Substitutions in an antibody Fv directed at cytochrome b-c1 complex subunit 6

The target was subunit 6 of the respiratory cytochrome b-c1 complex from asterids. The site comprised a helical surface and an adjoining loop.

Target sequence: MSDEEVVDPKETMEVSCKPKCVRQLKDYQACTRRIEGDESGSKHCTGQYFDYWQCIDKCVAPKLFEKLK

Starting Fv: VH: EVQLVESGGGLVKPGGSLKLSCAASGFTFSNFDMSWVRQTPEKRLELVAHINHDGSSKYYPDTVKGRFTISRDNAKNTLYLQMSSLKSEDTAMYYCTRDFNDNFALLYWGQGTTLTVSS VL: DIVMTQSHKFMSTSVGDRVSITCKASQDIAEFLAWYQQRPGQSPKLLIYSAYIRRTGVPDRFTGSGSGTDFTFTISSVQAEDLAVYYCQQHLVLPVTFGGGTKLEIK

Numbering is sequential along each chain. All structures and effects described here were predicted, and none was measured. Each round was made from and compared with the best design so far, termed the reference, which changed only where stated.

1. With heavy T to Y at position 28, heavy D to H at position 102 and light R to H at position 55, the binder was predicted to grip the target worse. No reliable pose emerged. Heavy T28 had contacted target E39 and S40, and heavy D102 had bonded with target Y28, C45 and T46, while light R55 only grazed target E36. The new heavy-chain rings may have crowded the loop.

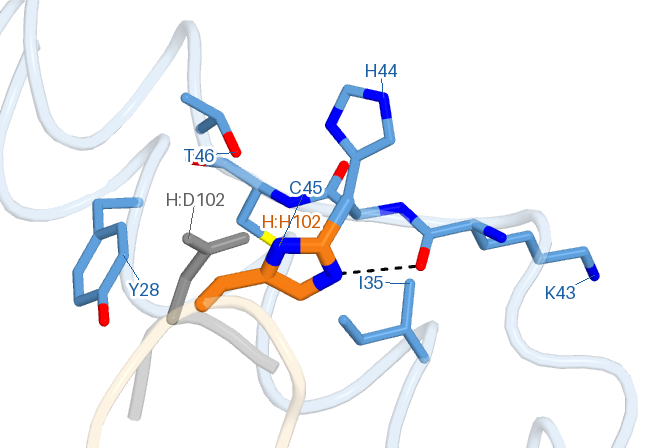
Heavy D to H at position 102 with target Y28, I35 and K43 to T46, showing the old side chain gray, the new one orange and the target blue. Dashes in these pictures mark polar contacts in a single prediction; the text follows the consensus of the predictions, so the two can differ.

2. The predicted binding outcome for heavy N to Q at position 101, heavy D to G at position 102 and light E to Q at position 31 was essentially unchanged. Heavy Q101 kept the backbone bonds to target G41 and K43, and light Q31 still met target L25 and Q29. Heavy G102 retained only a backbone bond to target Y28, suggesting that the aspartate's other contacts were dispensable in this combination.

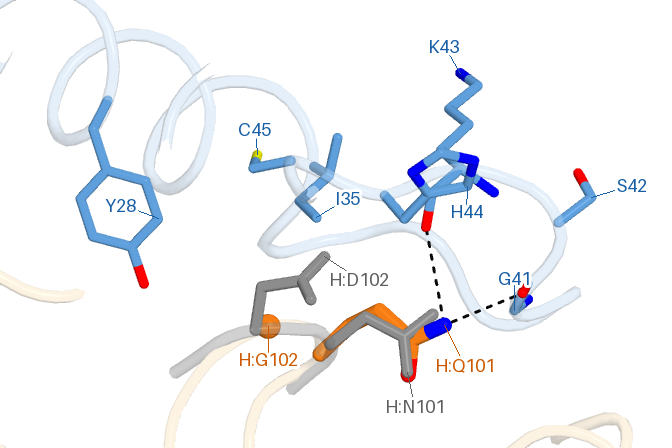
Heavy N to Q at position 101 and D to G at position 102, with target Y28, I35 and G41 to C45.

3. The model suggested that heavy F to W at position 32, heavy A to S at position 105 and light I to L at position 53 left affinity far lower. The complex could not be placed reliably. Heavy F32 had rested on target E39 to G41 and light I53 on target Q29 and R33, whereas heavy A105 had no stable contact. Either packed position might have resisted a change of shape.

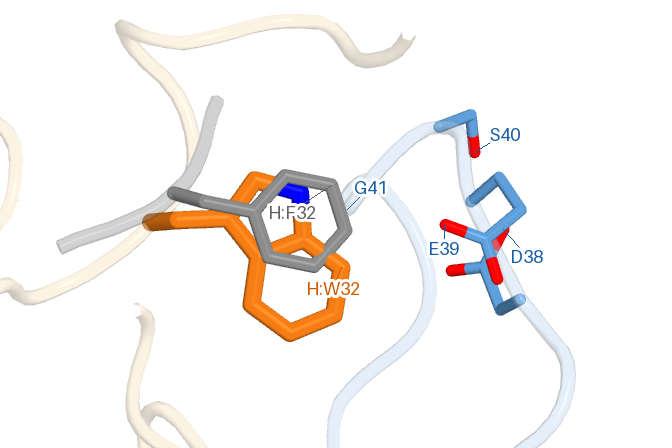
Heavy F to W at position 32, with target D38 to G41.

4. Light L to Y at position 92 rendered the binder less potent in predicted binding. The leucine had only brushed target W53, and the variant's pose was uncertain, so the contacts did not explain the loss.

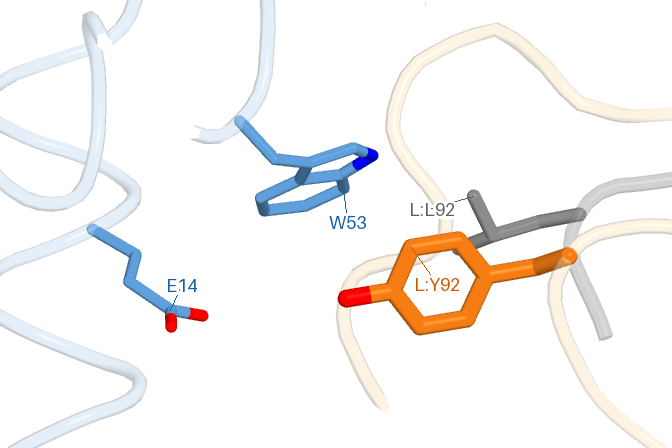
Light L to Y at position 92, with target E14 and W53.

5. With heavy F to H at position 27, heavy R to D at position 98 and light S to H at position 50, the modelled grip was far weaker. No dependable pose was found. Heavy F27 had lain against target E39, heavy R98 had formed a salt bridge with it, and light S50 had touched target Q29. Placing an acid beside that glutamate was plausibly repulsive, although this was not tested alone.

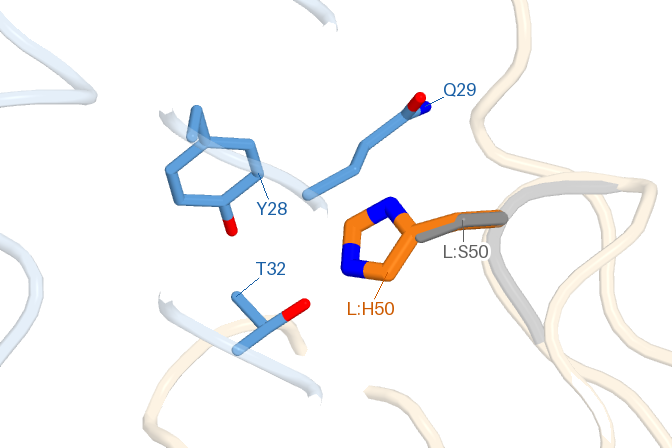
Light S to H at position 50, laid onto the earlier design's pose, with target Y28, Q29 and T32.

6. For heavy D to S at position 102, heavy F to L at position 104 and light L to Y at position 92, the predicted outcome was a gain, and this became the reference. Light Y92 hydrogen-bonded to target K18 and packed against target W53, while light F32 gained target Y52. Heavy S102 kept contact with target Y28 and C45, and heavy position 104 still had no stable partner. The tyrosine had lowered predicted binding alone in round 4, so any benefit from it apparently depended on its companions.

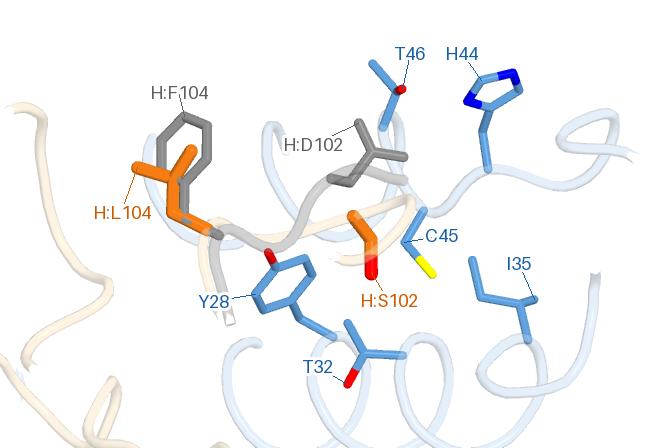
Heavy D to S at position 102 and F to L at position 104, with target Y28, T32, I35 and H44 to T46.

7. The model suggested that heavy N to R at position 101, light I to G at position 29 and light F to W at position 32 lowered affinity greatly. The pose was unresolved. Heavy N101 had bonded to the backbone of target K43, and light F32 had nestled against target L25, Y28 and Y52. Larger residues may have fitted poorly, or losing light I29, which had no stable target contact, may have loosened its loop.

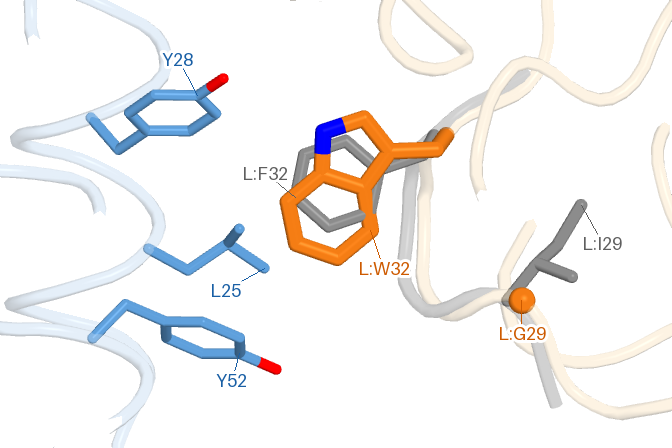
Light F to W at position 32 and I to G at position 29, with target L25, Y28 and Y52.

8. Light Y to Q at position 49 rendered the binder far less potent in predicted binding, with no trustworthy pose. This framework tyrosine had both hydrogen-bonded to and packed against target E36. Glutamine can also donate hydrogen bonds, so the ring's surface or reach probably mattered.

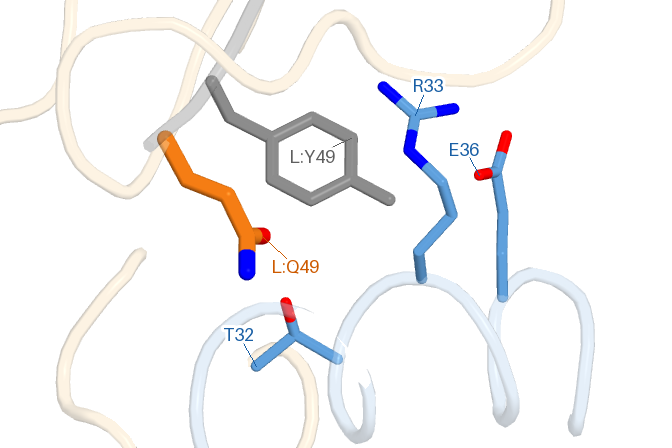
Light Y to Q at position 49, with target T32, R33 and E36.

9. With heavy T to L at position 28, heavy F to K at position 32 and light S to L at position 50, the binder was predicted to grip far worse. Its placement was uncertain. The original heavy residues had covered target E39 to G41, and light S50 had adjoined target Q29. Lysine could have complemented the acidic loop in charge but lacked phenylalanine's flat face; the individual effects were not separable.

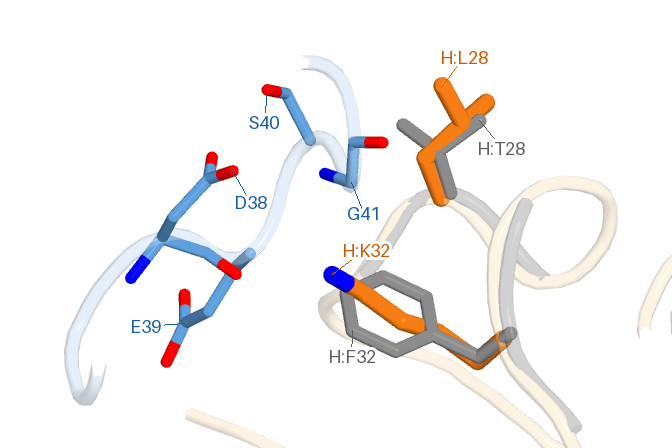
Heavy F to K at position 32 and T to L at position 28, laid onto the earlier design's pose, with target D38 to G41.

10. The computed binding outcome for heavy F to M at position 100 was a gain, and the substitution was retained. Phenylalanine had packed against target T32 and E36. Methionine met only the latter, but neighbouring heavy N101 gained target I35. A slimmer, flexible side chain may have let this loop settle against the helix.

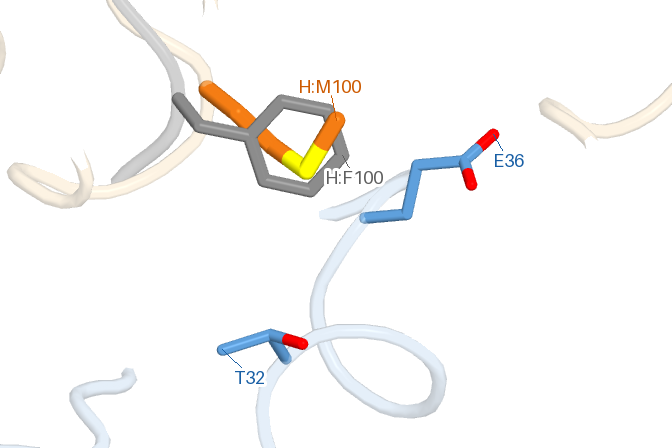
Heavy F to M at position 100, with target T32 and E36.

11. The model suggested that heavy F to S at position 27 left affinity far lower. No reliable pose remained. Serine was presumably too small to replace the ring, either against target E39 or as a support for its own loop.

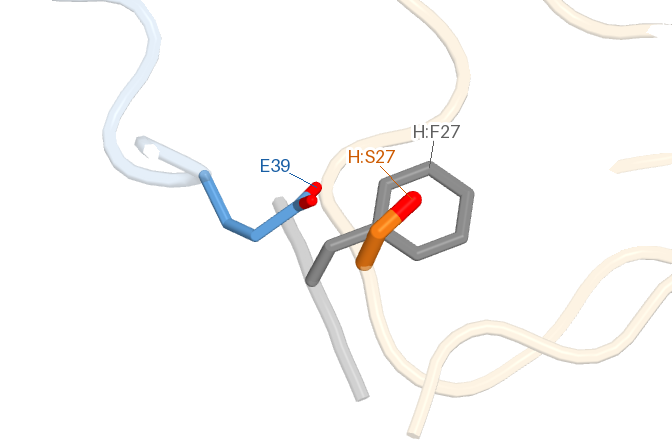
Heavy F to S at position 27, with target E39.

12. Heavy F to Y at position 27 left predicted binding potency about the same, and was not retained. Tyrosine preserved the packing against target E39, which heavy Y108 now joined. Together with round 11, this suggested that the ring mattered and the added hydroxyl did little.

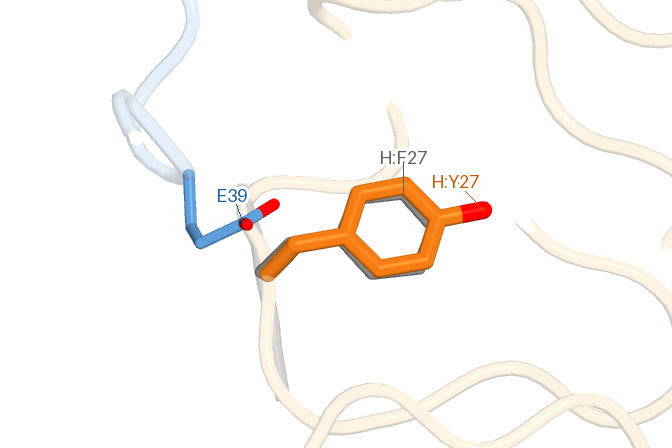
Heavy F to Y at position 27, with target E39.

13. With heavy D to N at position 99, the binder was predicted to grip better, and it became the reference. Neither residue had a stable target contact, but heavy S102 gained a hydrogen bond to the backbone of target C45 and renewed its earlier contacts with that residue and target Y28. Removing the charge may have steadied the heavy loop or eased repulsion from the target's acidic residues.

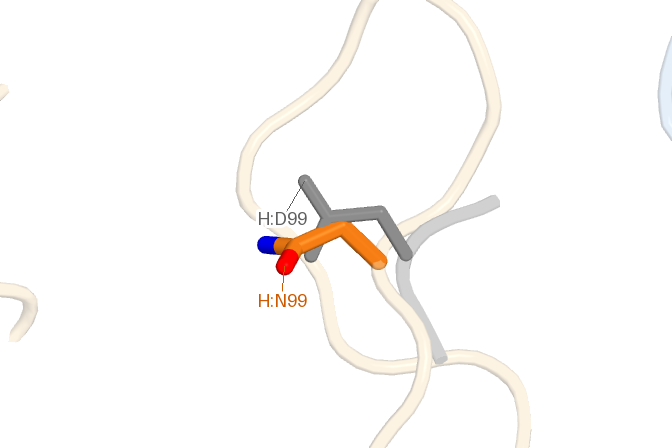
Heavy D to N at position 99, with no target residue near enough to be drawn.

14. For heavy G to R at position 26, heavy Y to I at position 108 and light Q to H at position 27, the predicted binding outcome was little changed. Heavy R26, like the glycine, only grazed target E39. Hydrogen bonds from heavy Y108 to target E39, heavy T28 to target S40 and light Q27 to target E11 disappeared. These were either minor or offset in ways the contacts did not reveal.

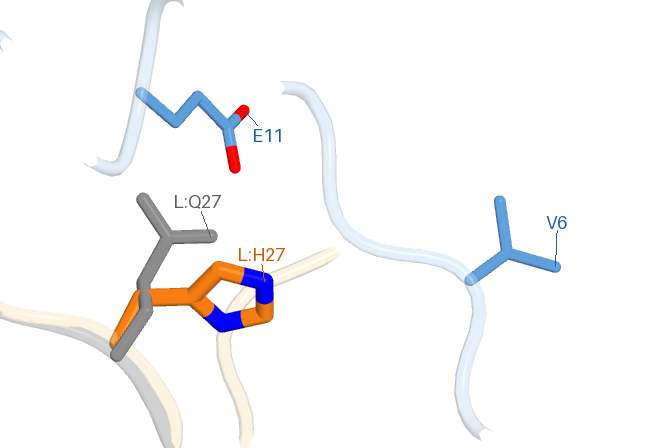
Light Q to H at position 27, with target V6 and E11.

15. The model suggested that heavy N to Q at position 101, heavy S to G at position 102 and light Y to L at position 92 lowered affinity. Heavy Q101 shifted its backbone bond from target K43 to G41, and heavy G102 lost target C45. Light L92 kept target W53 but not K18, and light F32 lost target Y52. The heavy pair had been tolerated in round 2, which pointed to the tyrosine or serine being useful here without isolating either.

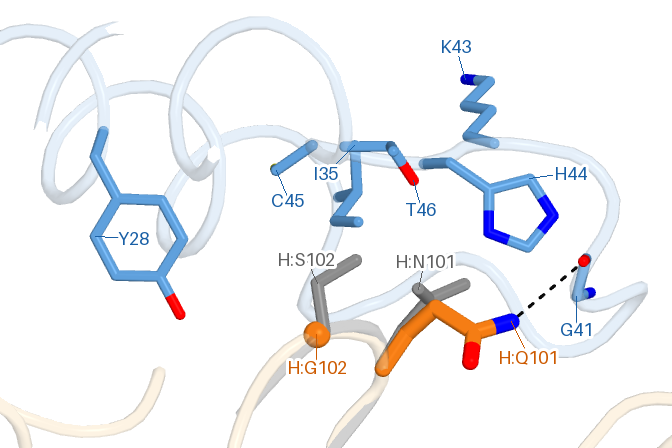
Heavy N to Q at position 101 and S to G at position 102, with target Y28, I35, G41 and K43 to T46.

16. Heavy F to Y at position 27, light Y to Q at position 52 and light V to K at position 93 rendered the binder more potent in predicted binding, and all were retained. Light K93 formed a salt bridge with target E11, where valine had lacked a stable contact. Light Q52 gave up the tyrosine's hydrogen bond to target Q29, and heavy Y27 still lay against target E39. The salt bridge was a plausible contributor but was not tested alone.

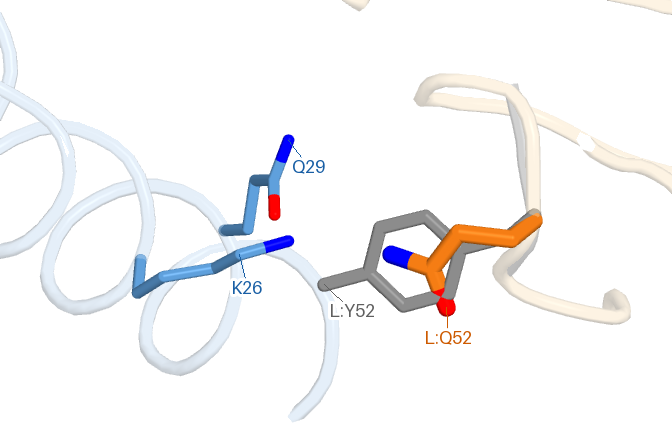
Light Y to Q at position 52, with target K26 and Q29.

The round 16 design was the best overall, with a confidently modelled interface and far better predicted binding than the start. It carried heavy Y27, N99, M100, S102 and L104 and light Q52, Y92 and K93.

Final Fv: VH: EVQLVESGGGLVKPGGSLKLSCAASGYTFSNFDMSWVRQTPEKRLELVAHINHDGSSKYYPDTVKGRFTISRDNAKNTLYLQMSSLKSEDTAMYYCTRNMNSNLALLYWGQGTTLTVSS VL: DIVMTQSHKFMSTSVGDRVSITCKASQDIAEFLAWYQQRPGQSPKLLIYSAQIRRTGVPDRFTGSGSGTDFTFTISSVQAEDLAVYYCQQHYKLPVTFGGGTKLEIK

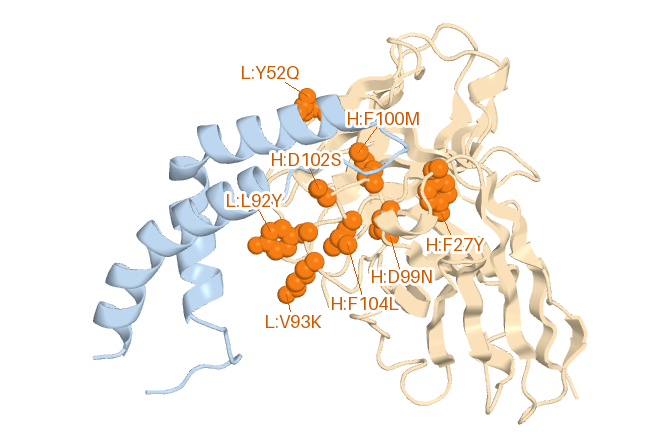
The whole final complex, with the target pale blue, the binder pale orange and side chains differing from the start as orange spheres.

At the target loop around E39, the predictions favored an aromatic ring at heavy 27 and retention of heavy T28, F32 and R98, the last supplying the countercharge. On the helical surface they favored light Y49 against target E36 and retention of light F32 against target L25, Y28 and Y52. The heavy loop spanning positions 99 to 102 did best with neutral asparagine at 99, flexible methionine at 100, an amide at 101 and a small residue at 102. In combination with other substitutions, light Y92 suited target K18 and W53, and light K93 suited target E11.

The clearest changes to avoid were serine at heavy 27 and glutamine at light 49, each sharply unfavorable alone in the predictions. Evidence from combined substitutions also argued, less firmly, against an acid at heavy 98, tryptophan at position 32 of either chain, and bulkier residues at heavy 28, heavy 102 or light 50.